The target is a STAS domain-containing protein from Pseudoalteromonas.

Target sequence: MEIVDLNFQFDKNNNRIVFNAECRLSSISQQKAVHSLLQYLSREHVSMFTLDMSVIEILDLSAELFIYQIVKLLKKNKDKCLIIRTNDQSYQQRKLIKNILKIDQNIQLEFV

Starting nanobody, numbered sequentially: EVQLVESGGGLVQAGGSLRLSCVASGITLKGNPVAWYRQPPGNERDWVATIFKKDTEQADSVKGRFTVSRDNAKNTLYLQMNSLEPEDTATYYCWDHKNRIWGQGTLVTVSS

A model of the two together, with the target as the first chain:
């Protein structure tokens, strides 16, 4: 069994996806976890999720795209709802918020 | 005509409780993500709580003090607010995510 130190965490009990402050997801092991979570989010019986990006300081393109994939996936599914936890004090957070709003203008944002 | 109408706001002492109502007409709230937001004086609207199907979520700042619920027979969304603090002073709005409509708001003032 391969033990992987992931740069994001999924709290299944609370349906929360929590990103690390330094979030680089381009490696093969990170991308396997990304794919698995996207499949999980697609399952019909899970209806509400929280995405916590509030502590992100540094991210690569793969992490940025993963965030946008989550937003796109859940916007397309009428049986699912996404709340995003964010901090608008940093340039990265403001950039992410701006791009998320281009995907879903009505996304539910929790500012910390 | 499609409307969301909030009521139940008012002046309350710190530590007190209020119950807000949001009555929908022209649309059915059942099955939609429906939410409470609040706008403190001079500030932007902040997400407070969402109910979708059987699931609820609250902003961390109100968790344990506020409870969101829905009465589908009355087509009404509720927000039970306990242990109110002066920082909870705001105009409270309900939001239907599916139909993208806001209510007119109800003012809550919490005095110390």
């Amino acid at each position: 069994m391969e033990i992987v130190d992931l740069n994001f965490q999924f709290d299944k009990n609370n349906n929360r996806i929590v990103f690390n402050a330094e979030c680089r997801l381009s490696s093969i092991s990170q991308q396997k976890a990304v794919h698995s979570l996207l499949q999980y989010l697609s399952r019909e019986h899970v209806s509400m999720f929280t995405l916590d990006m509030s502590v992100i300081e540094i991210l690569d393109l793969s992490a940025e795209l993963f965030i946008y994939q989550i937003v796109k996936l859940l916007k397309k599914n009428k049986d699912k709802c996404l709340i995003i936890r964010t901090n608008d004090q940093s340039y990265q957070q403001r950039k992410l918020i701006k791009n998320i709003l281009k995907i879903d203008q009505n996304i539910q944002l929790e500012f910390v | 005509e499609v409307q969301l109408v909030e009521s139940g706001g008012g002046l309350v002492q710190a530590g007190g409780s209020l119950r807000l109502s949001c009555v929908a007409s022209g649309i059915t709230l059942k099955g939609n993500p429906v939410a409470w937001y609040r706008q403190p004086p001079g500030n932007e609207r902040d997400w407070v709580a969402t109910i979708f199907k059987k699931d609820t979520e609250q902003a961390d700042s109100v968790k344990g003090r506020f409870t969101v619920s829905r009465d589908n027979a009355k087509n009404t969304l509720y927000l039970q607010m306990n242990s109110l603090e002066p920082e909870d002073t705001a105009t409270y709005y309900c939001w239907d995510h599916k139909n993208r409509i806001w209510g007119q708001g109800t003012l809550v003032t919490v005095s110390s």

All structures and effects described here come from computation and have not been checked by experiment.

## Round 1: P33L

What happens when the nanobody's CDR1 proline becomes leucine, P33L?

Prediction: Predicted affinity decreases sharply, and the starting design remains the parent sequence. P33 rests against target C81, but with leucine no reliable binding pose emerges. The longer side chain may fit poorly here.

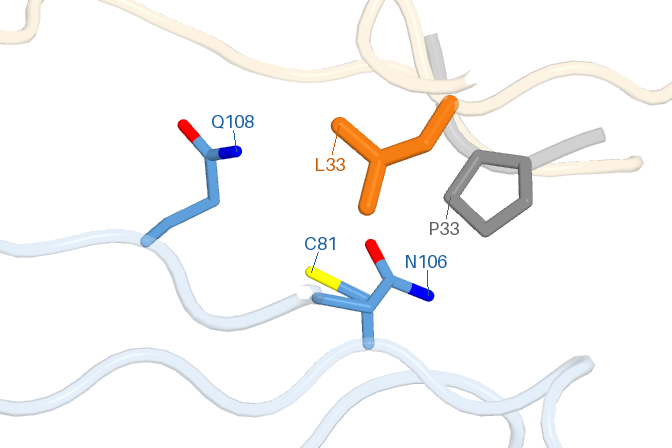
P33L near target C81, N106 and Q108, with the old side chain gray, the new one orange and target residues blue. The close-ups each come from a single predicted structure, whose polar contacts are dashed; some don't hold up in repeat predictions, and the text doesn't count them.

## Round 2: P33S, F52Y, D55N

How does P33S fare alongside F52Y and D55N in CDR2?

Prediction: The calculation strongly disfavors the trio, which is dropped. In the parent sequence, P33 touches target C81, F52 lies against target S47 and D79–C81, and D55 hydrogen-bonds to target S47. The variant's placement is uncertain, and no single mutation can be blamed.

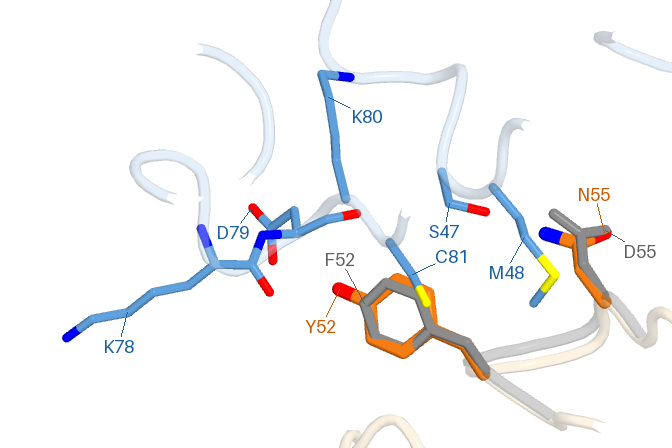
F52Y and D55N, overlaid on the earlier pose, near target S47, M48 and K78–C81.

## Round 3: E57R

What does reversing a CDR2 charge with E57R do?

Prediction: The nanobody is predicted to bind more tightly, and E57R enters the parent sequence. Glutamate formed a salt bridge with target R16. Arginine instead hydrogen-bonds to the backbone of target M48, while still packing against M48 and I83. Nanobody D60 also loses its bridge to R16, but K63 no longer sits near that like charge. The backbone bond and reduced repulsion may outweigh the losses.

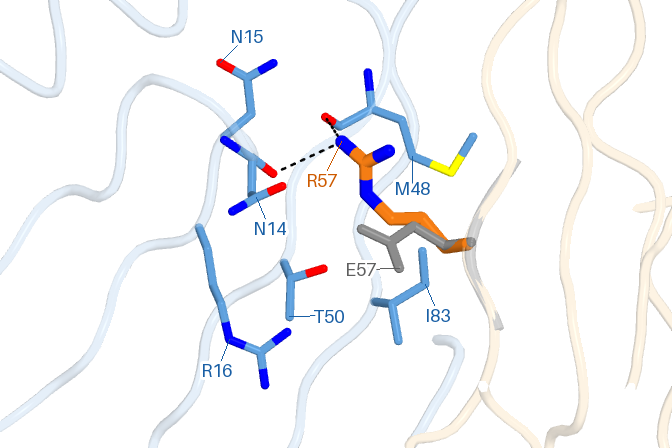
E57R near target N14, R16, M48 and I83.

## Round 4: F52G

What follows from removing a CDR2 aromatic ring with F52G?

Prediction: The modelled interaction gets weaker, so F52 stays. Phenylalanine covers target S47, M48 and D79–C81, whereas glycine only grazes S47 and M48. Nanobody K53 loses its salt bridge, and D55 and R57 their original hydrogen bonds. New bonds from K53 to the target S47 backbone and R57 to target T50 apparently cannot compensate.

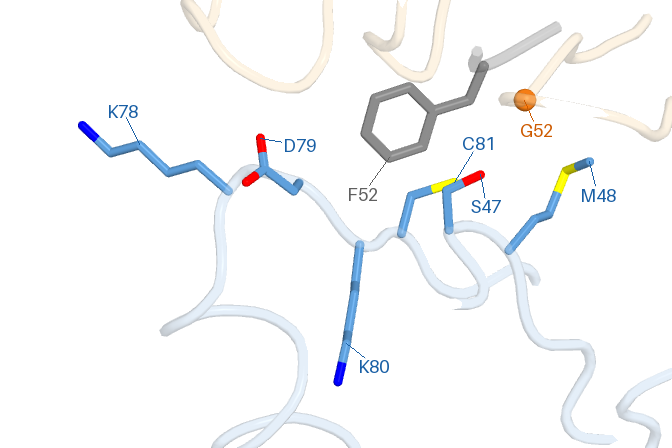
F52G near target S47, M48 and K78–C81.

## Round 5: D55Y

How does the CDR2 mutation D55Y affect binding?

Prediction: It is predicted to be very harmful and is discarded. D55 hydrogen-bonds to target S47 and leans on M48, while the tyrosine variant has no dependable pose. A bulky ring probably cannot reproduce that short polar contact.

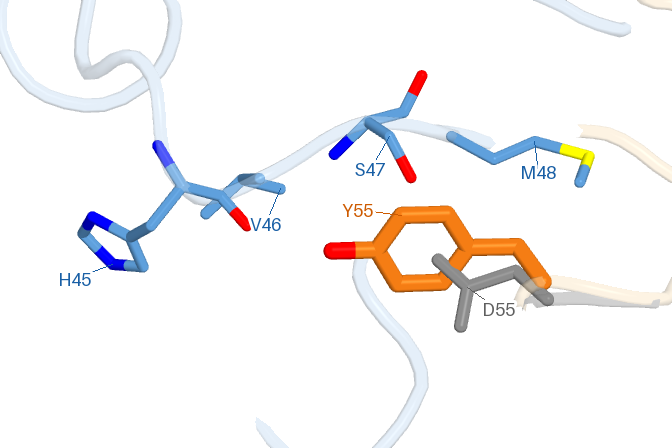
D55Y, overlaid on the earlier pose, near target H45–M48.

## Round 6: K53L

What is the effect of K53L in CDR2?

Prediction: Predicted affinity decreases, and lysine is retained. K53 forms a salt bridge with target D79, whereas uncharged leucine merely brushes S47 and D79. Losing the charge pair is the likely cost.

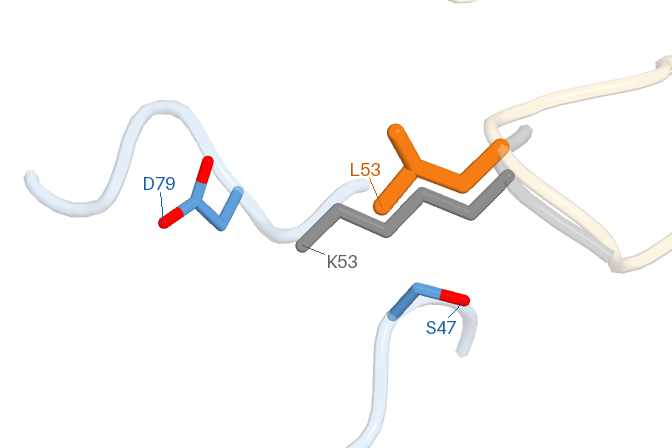
K53L near target S47 and D79.

## Round 7: F52Y, R57H, R100P

What if F52Y and R57H in CDR2 accompany R100P in CDR3?

Prediction: Much weaker binding is predicted, leaving the parent sequence unchanged. F52 and R57 both pack against target M48, while R100 hardly reaches target Q105 and N106. The variant cannot be placed reliably, and its mutations' effects cannot be separated.

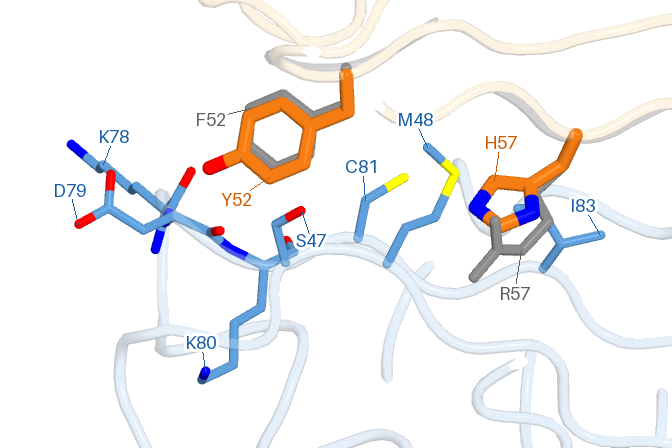
F52Y and R57H, overlaid on the earlier pose, near target M48, D79–C81 and I83.

## Round 8: P33F, R57L, W95T

How do P33F, R57L and W95T, one in each CDR, act together?

Prediction: The set is heavily disfavored by the calculation and set aside. The original residues touch target C81, M48 and I83, and N106, respectively. No convincing pose survives altering all three, so individual contributions are unclear.

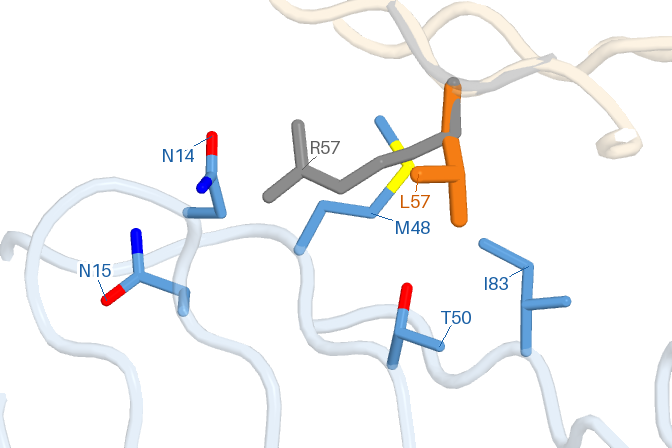
R57L, overlaid on the earlier pose, near target N14, M48 and I83.

## Round 9: T50I, I51V, A59T

What comes of T50I, I51V and A59T, all in CDR2?

Prediction: The modelled interaction gets far weaker, and none is kept. Nanobody T50 hydrogen-bonds to target Q108, A59 touches target E110, and I51 has no lasting contact. Isoleucine lacks threonine's hydroxyl, which may matter, but without a trustworthy pose the cause remains open.

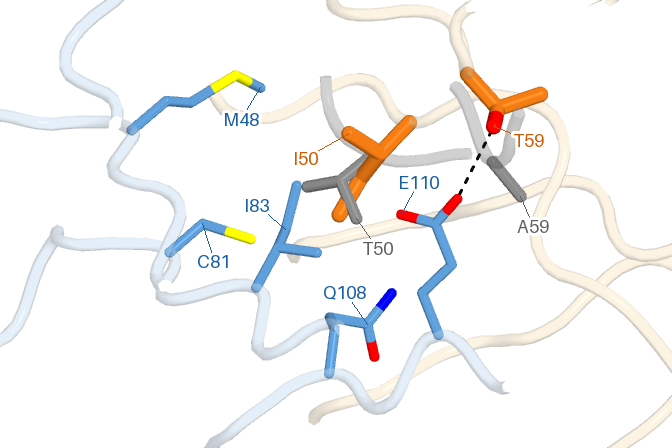
T50I and A59T near target M48, I83, Q108 and E110.

## Round 10: I51V, F52R, D55E

How does CDR2 respond to I51V, F52R and D55E?

Prediction: Predicted affinity decreases greatly, and the parent sequence stands. The variant finds no settled pose. Replacing the F52 ring with a charge could disturb packing around target M48 and C81, and lengthening D55 could misalign its bond to target S47, but neither is tested alone.

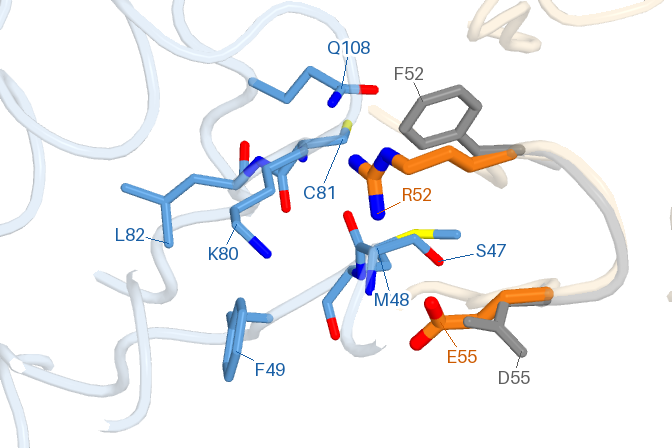
F52R and D55E, overlaid on the earlier pose, near target S47, M48, K80 and C81.

## Round 11: R57Y

What does tyrosine do at CDR2 position 57, in R57Y?

Prediction: This mutation is predicted to be severely harmful and is rejected. Arginine packs against target M48 and I83 and bonds to the M48 backbone. Tyrosine yields no reliable pose, perhaps because a rigid ring cannot follow the same path.

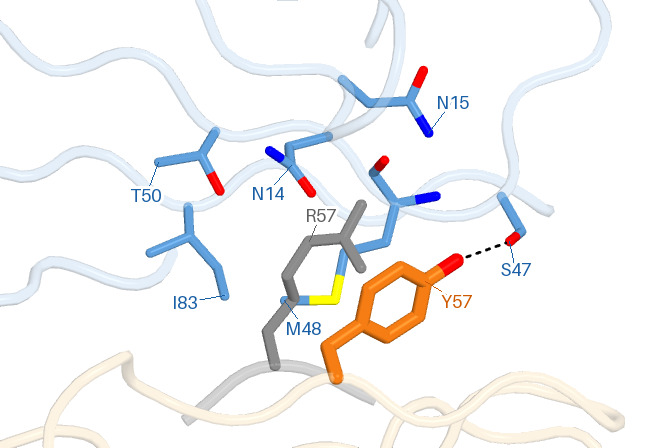
R57Y near target N14, M48 and I83.

## Round 12: R57L

What about R57L on its own?

Prediction: The nanobody is predicted to bind far more weakly, so R57 stays. Leucine still touches target M48 but loses the backbone hydrogen bond and the I83 contact. The site seems to prefer a flexible chain with a polar tip, which both arginine and the original glutamate offer.

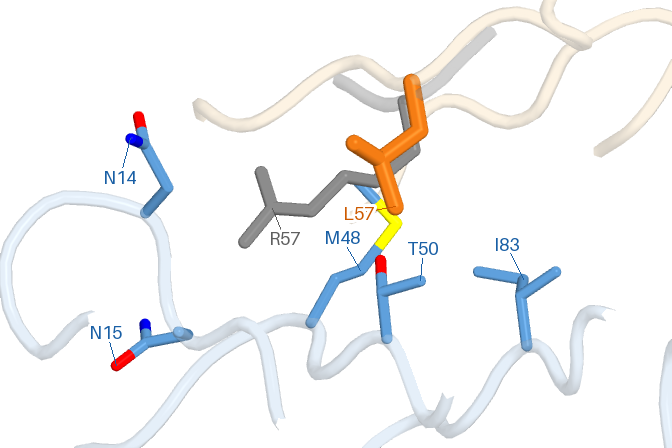
R57L near target N14, M48 and I83.

## Round 13: F52L, R57E, R100D

What happens when F52L and R100D accompany R57E, a return to the starting residue?

Prediction: The calculation strongly disfavors this variant, and it is dropped. Its pose is uncertain. R57E undoes an earlier gain, but shrinking F52 beside target C81 or reversing the charge near target Q105 and N106 may also contribute.

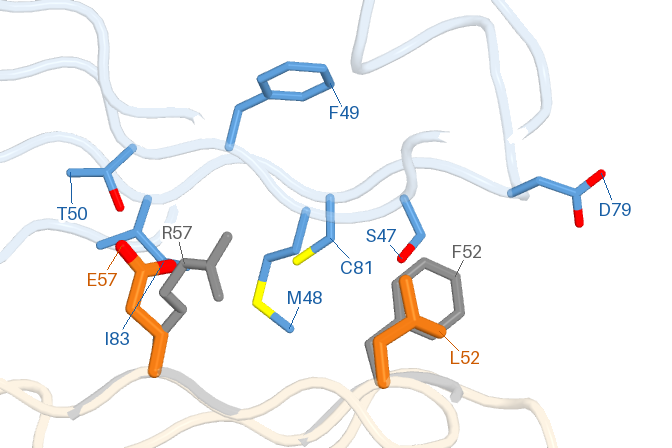
F52L and R57E, overlaid on the earlier pose, near target M48, D79, C81 and I83.

## Round 14: P33N, Q58E, R100K

How do P33N in CDR1, Q58E in CDR2 and R100K in CDR3 fare together?

Prediction: Predicted affinity increases, and all three join the parent sequence. Where proline touched target C81, asparagine hydrogen-bonds to target N106 and Q108. Neither E58 nor K100 makes steady contact. Nanobody D60 regains its salt bridge with target R16 and H97 bonds to the target Q105 backbone, while nanobody T50 leaves M48. N33 is a plausible contributor, though this round does not isolate it.

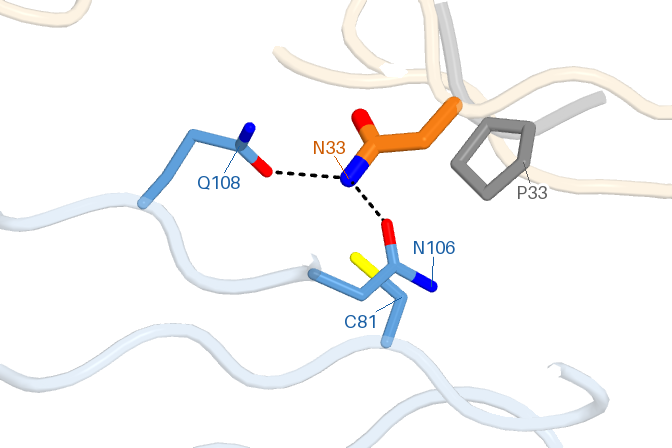
P33N near target C81, N106 and Q108.

## Round 15: F52L, D55Y, T56Y

What results from F52L, D55Y and T56Y in CDR2?

Prediction: The modelled interaction becomes much weaker, with no dependable pose, and the set is discarded. F52 and D55 contact the region around target S47 and M48, which T56 only skims. D55Y alone was very harmful in an earlier parent sequence and may suffice to explain this.

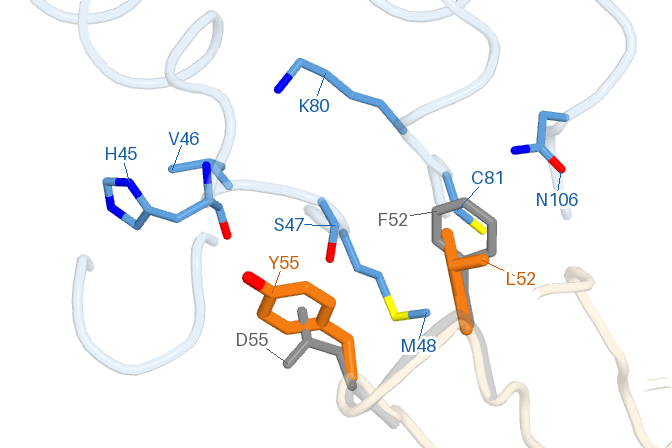
F52L and D55Y, overlaid on the earlier pose, near target S47, M48, K80 and C81.

## Round 16: H97N

What does H97N in CDR3 change?

Prediction: It is predicted to be helpful and is carried forward. Asparagine keeps histidine's hydrogen bond to the target Q105 backbone but gives up packing against N106, while nanobody A35 gains contact with target Q108. The smaller residue may allow closer seating, though the contacts do not fully explain the gain.

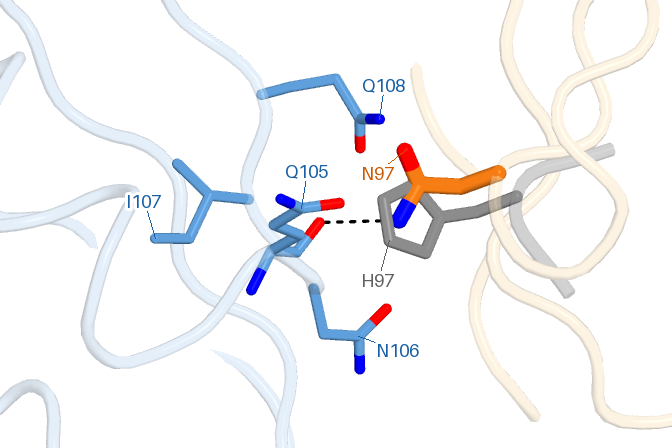
H97N near target Q105–Q108.

## Round 17: N33L

How does N33L in CDR1 affect the current parent sequence?

Prediction: Far weaker binding is predicted, and N33 remains. Leucine trades the hydrogen bonds to target N106 and Q108 for packing against C81. Nanobody A35 loses contact with Q108 and F52 with C81, despite new contacts from nanobody D46 and T50. As in round 1, leucine seems a poor fit where compact proline or polar asparagine is accommodated.

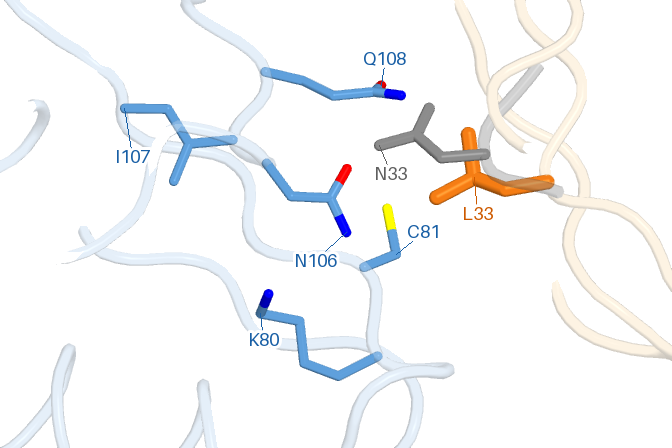
N33L near target C81, N106 and Q108.

## What this target wants

The best design comes from round 16 and carries P33N, E57R, Q58E, H97N and R100K. It has a confidently modelled interface and is predicted to bind far more tightly than the start.

Final sequence: EVQLVESGGGLVQAGGSLRLSCVASGITLKGNNVAWYRQPPGNERDWVATIFKKDTREADSVKGRFTVSRDNAKNTLYLQMNSLEPEDTATYYCWDNKNKIWGQGTLVTVSS

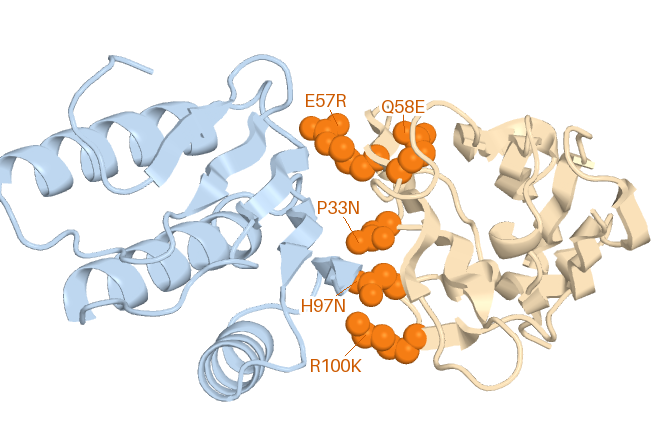
The final complex, with the target pale blue, the nanobody pale orange and changed side chains as orange spheres.

In CDR2, the predictions favor phenylalanine at 52 to cover target M48 and D79–C81, lysine at 53 to pair with D79, and aspartate at 55 to bond to S47. At 57 they favor arginine, which lies along target M48 and I83 and finally bonds to the backbones of N14 and M48.

Around target Q105, N106 and Q108, they favor small hydrogen-bonding side chains: nanobody N33 and N97, alongside the retained T50. Framework residues complete the modelled interface, with W47 against target I83, Q108 and E110, and D60 paired with target R16 and R85, although neither is varied.

The predictions argue against leucine at nanobody positions 33, 53 or 57, tyrosine at 55 or 57, and removing the ring at 52.